# A nanobody on the strand face of primosomal replication protein N

The surface that the nanobody covered on primosomal replication protein N, from a Betaproteobacteria bacterium, was made of β-strands and nearby loops. Aliphatic side chains lay there beside polar and charged ones.

Target sequence: MGPESNSVSLQAVLLSMQSLRYTPGGVAMIDAVLSHRSTQREGGHPRQVELDMSARFADRAAEQLSRTPLGSVLRVQGFLAPRRRGSKSVLLHVTEFQQDPTPASLSGSV

Starting nanobody sequence: QVQLVESGGGLVQPGRSLRLSCAASGYDFSFKTQAWYRQAPGKQRELVASILSSGTPGYADSVKGRFTISRDNGKNTVYLQMNSLKPEDTAVYYCNVVGTDYWGQGTQVTVSS

The two are predicted to dock like this:
Amino acid sequence: MGPESNSVSLQAVLLSMQSLRYTPGGVAMIDAVLSHRSTQREGGHPRQVELDMSARFADRAAEQLSRTPLGSVLRVQGFLAPRRRGSKSVLLHVTEFQQDPTPASLSGSV
Amino acid sequence: QVQLVESGGGLVQPGRSLRLSCAASGYDFSFKTQAWYRQAPGKQRELVASILSSGTPGYADSVKGRFTISRDNGKNTVYLQMNSLKPEDTAVYYCNVVGTDYWGQGTQVTVSS
Repeated sequence: MGPESNSVSLQAVLLSMQSLRYTPGGVAMIDAVLSHRSTQREGGHPRQVELDMSARFADRAAEQLSRTPLGSVLRVQGFLAPRRRGSKSVLLHVTEFQQDPTPASLSGSV
Repeated sequence: QVQLVESGGGLVQPGRSLRLSCAASGYDFSFKTQAWYRQAPGKQRELVASILSSGTPGYADSVKGRFTISRDNGKNTVYLQMNSLKPEDTAVYYCNVVGTDYWGQGTQVTVSS
């Protein structure tokens, strides 16, 4: 069996999204920007990781995202692919996600 | 210590403009994604605009075409230019380092006849 694994899990803030659009084949699509921040362990030492990721949501994930407020924390699962054929740039293709609950006290915690 | 200090809010008539500023200190401002949120009475805080460290902006649909976010890394400052203000823009506006609990005190914007 050849290498087939291509899997990404990421928790991130939904910063922005483009309008819902459809491919010629009728597949719903939304392009979005996700912002991730965490501390990871590498070789037993903490490493701060901050990145902004271009992501594409398709089909049911796009429809779900269209109802999701900006600023929501999402747990996304998907895979990486070139932004376009031959590109060195990659895009995260999100296949499913869950929204974390909004903390009720964020509105008053300042 | 991280500090975010918003300013520039006030009472204005519909159709007028305001410019908000957020002065930041105590962190590597140039490398962080910044955002403006707002909260109206009785409502949850909502993301209004974000700006990547690269300068790429993002907006909520309710403000697209009217609001412009920008940053000046030399002054460690994030701005929100708010044009064509409407009564529904009335809220306390907060500056935030995205993905963190670092928030300013907020600045009140009231749009009313």

Structures and outcomes alike were computed, not measured, with each effect drawn from a comparison of predicted interfaces. Numbering runs sequentially along each chain, without an antibody scheme, and edits always refer to the binder.

## The margins of the interface

L52I/T56S is worth a look, because it did not move predicted binding from that of the starting nanobody, the current lead. In CDR2, isoleucine rested against target D52 as leucine had, and neither residue at binder position 56 made steady contact. These conservative edits were not kept.

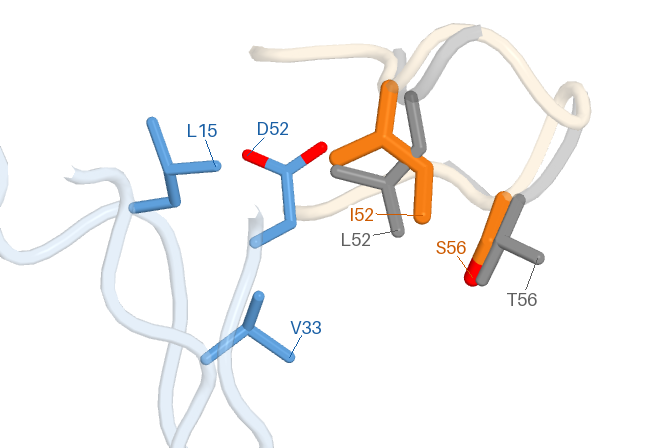
L52I/T56S near target L15, V33 and D52, with old side chains in gray, new ones in orange and target residues in blue. The close-ups each come from a single predicted structure, whose polar contacts are dashed; the discussion ignores those that don't recur across predictions.

Engineered into the current lead, Q34M/Y102W preserved predicted binding. CDR1 position 34 stayed clear of the target, while the larger ring in CDR3 only grazed target R37. The lead stood.

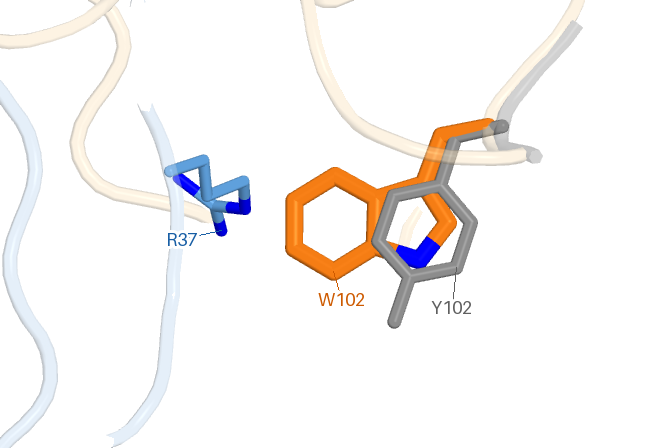
Y102W beside target R37.

## Around target L15

L52F/V98I greatly weakened predicted binding. Binder L52 had lain against target D52, and CDR3 residue V98 against the hydrophobic target pair V13 and L15. The variant could not be placed reliably, so crowding by either larger side chain was only a possible explanation.

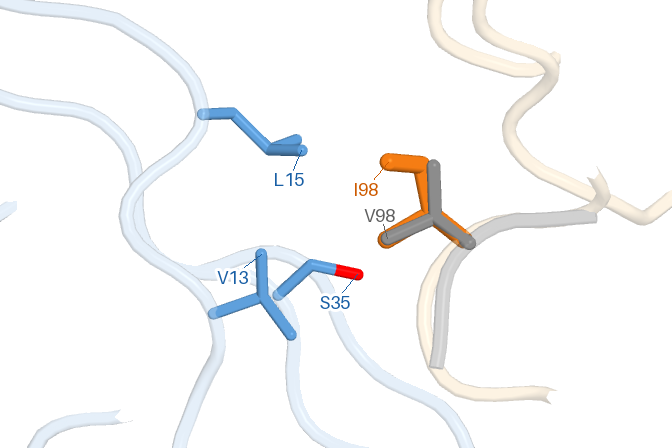
V98I laid onto the earlier design's pose, with target V13, L15 and S35.

For T33Q/G99Y, the takeaway was that modelled binding deteriorated sharply. Binder T33, in CDR1, had touched target L15 and hydrogen-bonded to target D52, while binder G99 had skimmed target V13 and R37. No dependable complex emerged, perhaps because these spots had too little room for long or bulky residues.

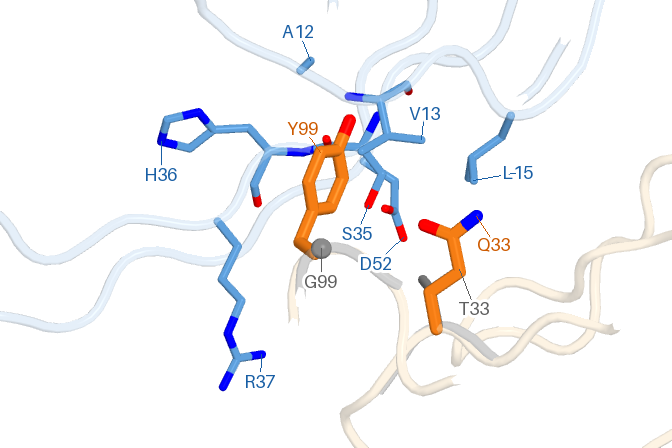
T33Q/G99Y laid onto the earlier design's pose, with target V13, L15, S35, R37 and D52.

Judged against the current lead, the T33H/D101L variant's predicted hold was far looser, and its placement was uncertain. Binder D101 had made no steady contact, whereas histidine put a ring where the compact threonine had met target L15 and D52. That suggested a problem of fit, though the edits were not separated.

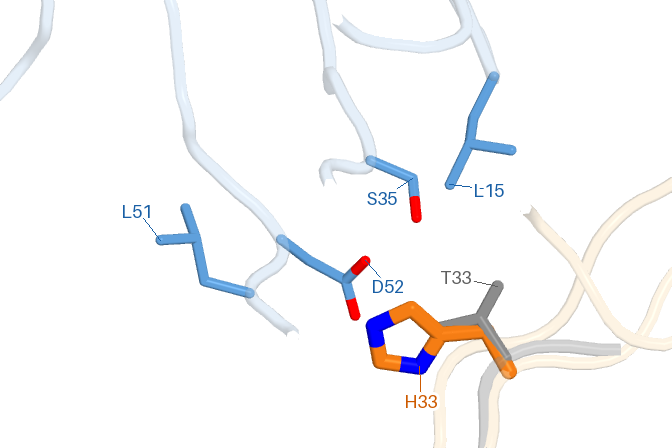
T33H laid onto the earlier design's pose, with target L15, S35 and D52.

The T33L/S50Y variant performed far worse than the current lead in the prediction, with no trustworthy binding mode. Binder T33 and CDR2 residue S50 had both touched target L15. Leucine gave up a hydrogen-bonding group, and tyrosine added considerable bulk. All three enlargements at position 33 had fared badly, each alongside another edit, and the starting nanobody remained the lead.

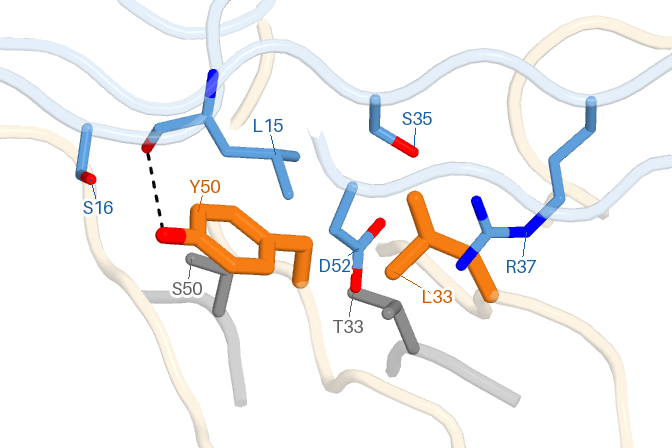
T33L/S50Y near target L15, S16, S35, R37 and D52.

## The polar patch at target S35, R37 and D52

L52I/G99S merits a look, because it left predicted binding where it was. Isoleucine again lay against target D52, and serine turned glycine's glancing touch on target R37 into packing. Binder position 99 evidently had room for a small side chain, but the lead did not change.

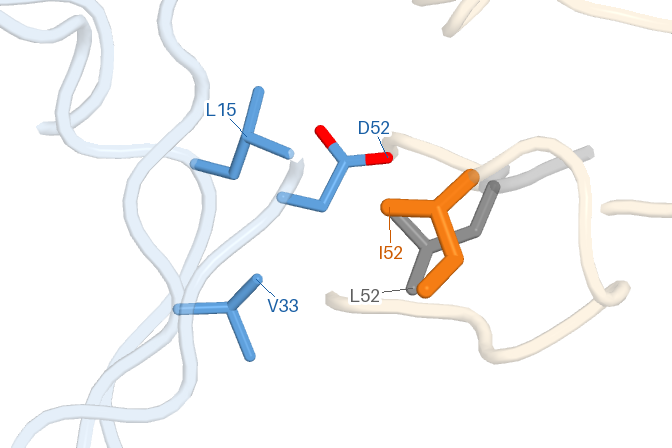
L52I with target L15, V33 and D52.

Introduced into the current lead, K32R/G99N tightened predicted binding. In CDR1, arginine kept lysine's salt bridge to target E50 and added packing against target R37, despite their like charges. Asparagine, whose amide can both donate and accept hydrogen bonds, bonded to the backbone and side chain of target S35 and lay against target H36 and R37. Binder T100 lost its contact with target R37. The pair was carried forward, its gain not assignable to one edit.

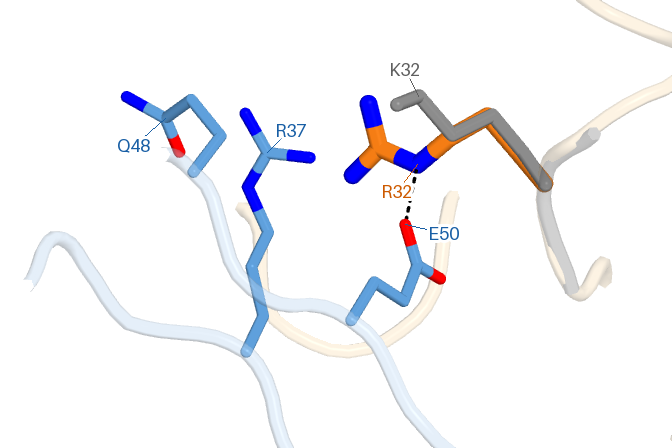
K32R with target R37, Q48 and E50.

T33D/L52I strengthened predicted binding and became the current lead. Aspartate still touched target L15 but exchanged threonine's hydrogen bond with target D52 for one with target S35. Isoleucine retained the packing on target D52, and binder N99 lost touch with target H36. Although L52I had appeared in neutral pairs, aspartate was never tested alone. Its short side chain may have suited the space, yet its charge near target D52 left the gain only partly explained.

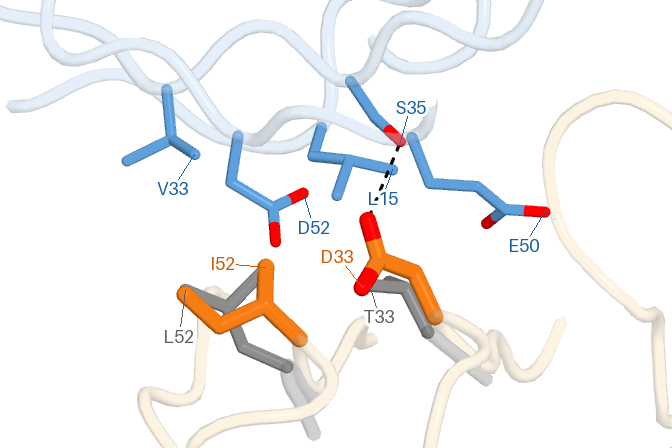
T33D/L52I with target L15, V33, S35, E50 and D52.

With S53K/Y102W, the takeaway was that modelled binding improved. Serine in CDR2 had hardly reached target D52, whereas the long, positive lysine formed a salt bridge with it. Binder position 102 made no steady contact before or after. The bridge offered a plausible reason, though no design isolated it, and both edits entered the current lead.

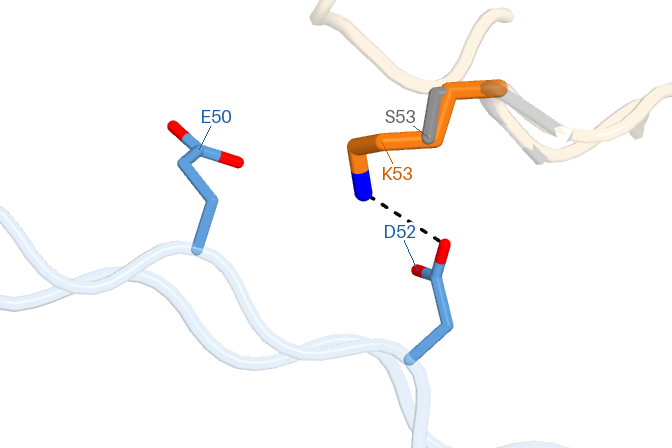
S53K with target E50 and D52.

## CDR2 and the target R37–E50 pair

Relative to the current lead, the I52F/Y59V variant's predicted hold was much looser. Phenylalanine extended beyond target D52 to target L15, S16 and V33, while shortening binder Y59 lost a faint touch on target S16 and kept one on target L70. The nanobody also shifted on the surface, so the ring's extra contacts may have come at the expense of the overall fit.

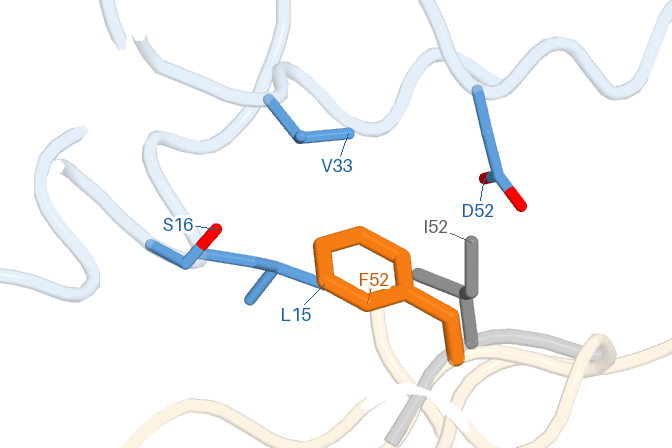
I52F with target L15, S16, V33 and D52.

The R32K/D101V variant performed on par with the current lead in the model. Lysine kept the salt bridge to target E50 but lost the packing on target R37, and valine newly met target S105, L106 and S107. Binder N99 gained a backbone hydrogen bond to target R37, while binder W103 traded target L106 for G108. Either positive residue appeared workable at position 32, although valine could have masked a loss. Neither edit was kept.

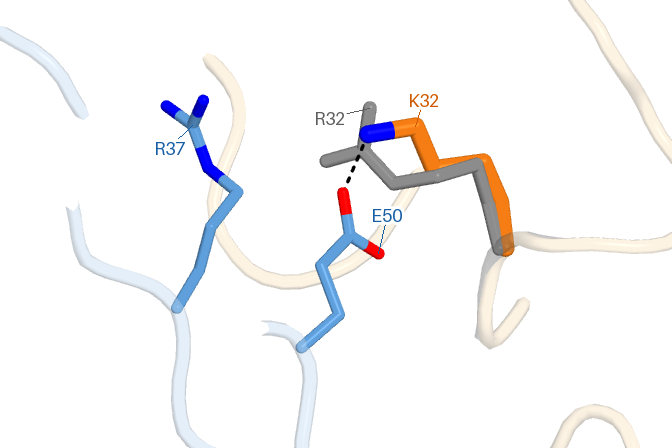
R32K with target R37 and E50.

R32E/G58S deserves a look, because it severely impaired predicted binding. Reversing the charge replaced the salt bridge to target E50 with one to target R37 and left the glutamate near the negative E50. Serine in CDR2 packed against target S16, which glycine had only brushed. Binder N99 and T100 also gained contacts with target R37. The result suggested that E50 was the more useful charge partner, though G58S may have contributed.

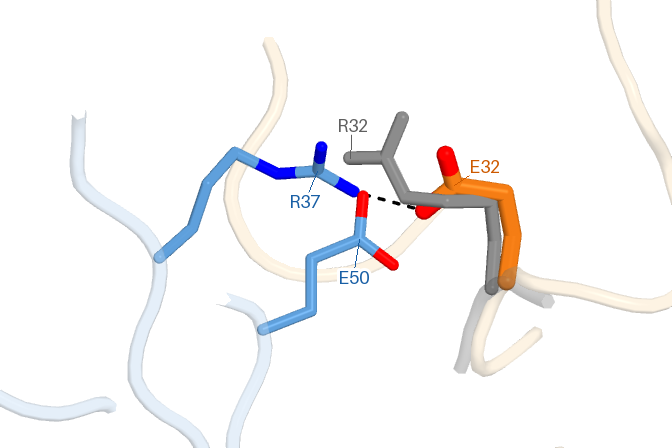
R32E with target R37 and E50.

Built into the current lead, R32Q/G58D greatly loosened predicted binding and left no reliable placement. Neutral glutamine could not supply the salt bridge to target E50, and aspartate added size and charge beside target S16. Both designs that removed the positive charge at position 32 also replaced binder G58, so the causes stayed entangled. The lead kept R32 and G58.

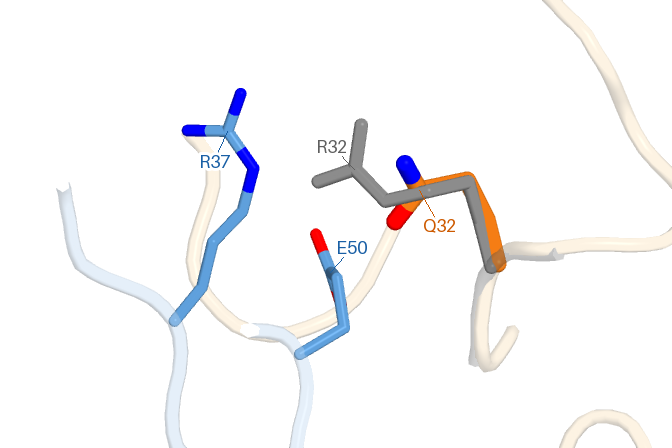
R32Q laid onto the earlier design's pose, with target R37 and E50.

## Target D52 and the C-terminal tail

D33N/K53Y weakened predicted binding. Asparagine kept the hydrogen bond to target S35 and replaced the like-charge encounter with target D52 by a hydrogen bond. Tyrosine, however, scarcely touched that residue, and the salt bridge was gone. Its loss may have outweighed the other changes, including new contacts from binder framework residues Q44 and R45 to target S107 and L106.

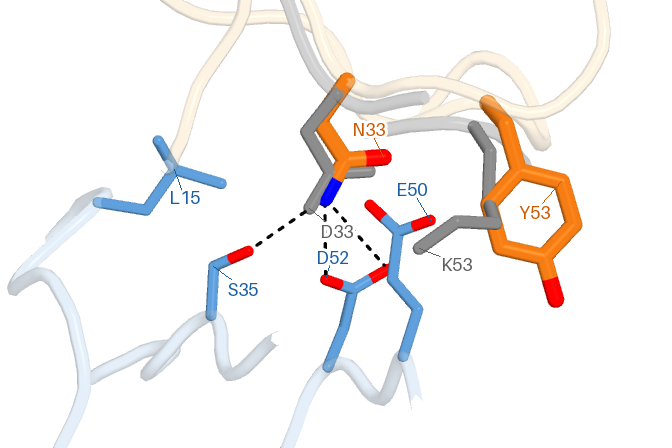
D33N/K53Y with target L15, S35, E50 and D52.

The takeaway for S50K/K53D was that modelled binding deteriorated badly, with no convincing complex. Binder S50 had hydrogen-bonded to the backbone of target L15 and packed against that residue, a role a long lysine would probably fill poorly. Aspartate at position 53 put a negative charge where lysine had paired with target D52. Either edit could have been responsible.

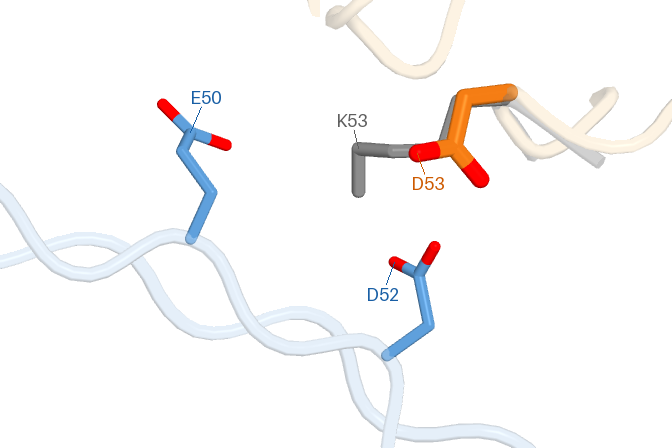
K53D laid onto the earlier design's pose, with target E50 and D52.

Compared with the current lead, the I52L/D101E variant's predicted hold was neither firmer nor looser. Leucine kept the contact with target D52 and added target V33, while glutamate reached far enough to hydrogen-bond to target S105. These additions brought no evident benefit and were not kept.

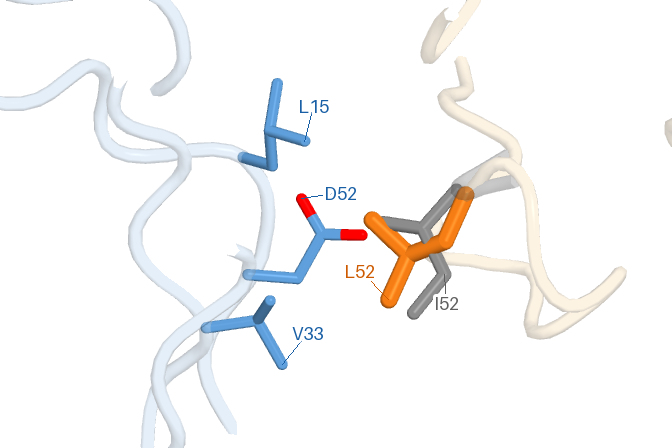
I52L with target L15, V33 and D52.

The D101W/W102L variant performed worse than the current lead in the prediction. Neither original residue had made steady contact. The new tryptophan only skimmed target L106 and S109, and leucine lay against target V110. The contacts did not explain the decline, and the lead stood.

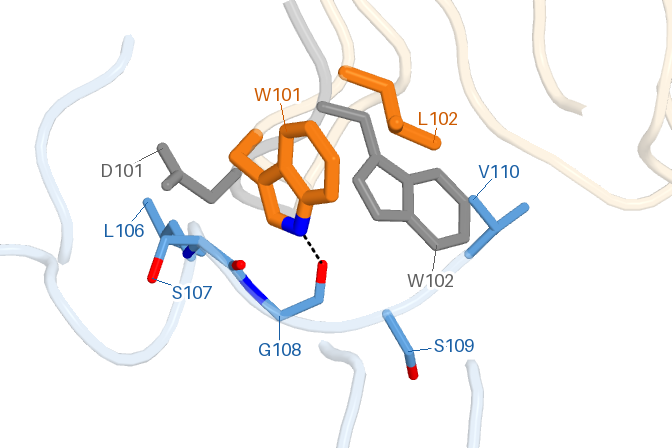
D101W/W102L beside target L106, S107, G108, S109 and V110.

## The assembled interface

The best design overall carried K32R/T33D/L52I/S53K/G99N/Y102W. It was predicted to bind far better than the starting nanobody, with a confidently modelled interface.

Final nanobody sequence: QVQLVESGGGLVQPGRSLRLSCAASGYDFSFRDQAWYRQAPGKQRELVASIIKSGTPGYADSVKGRFTISRDNGKNTVYLQMNSLKPEDTAVYYCNVVNTDWWGQGTQVTVSS

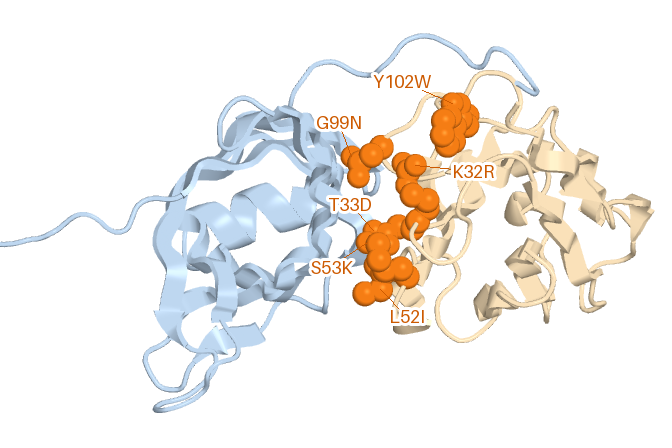
The whole final complex, with the target in pale blue, the binder in pale orange and side chains that differ from the start as orange spheres.

The predictions favored positive binder residues facing the target's acids: arginine or lysine at position 32 for target E50, and lysine at 53 for target D52. They also favored short polar residues that hydrogen-bonded to target S35, namely aspartate at 33 and asparagine at 99. Around target L15, the best design retained a small serine at 50 and a compact valine at 98, which also met target V13. Leucine or isoleucine served at 52. From the binder framework, L47 covered target L70 and G71, and W103 met target L106.

The predictions disfavored designs with larger residues at 33, 50 or 98, aromatic rings at 52 or 99, or loss of the positive charge at 32 or 53, the former always accompanied by replacement of G58. Because edits came in pairs, these cautions apply most firmly to the combinations tried. Extra contacts with the target's tail brought no predicted gain.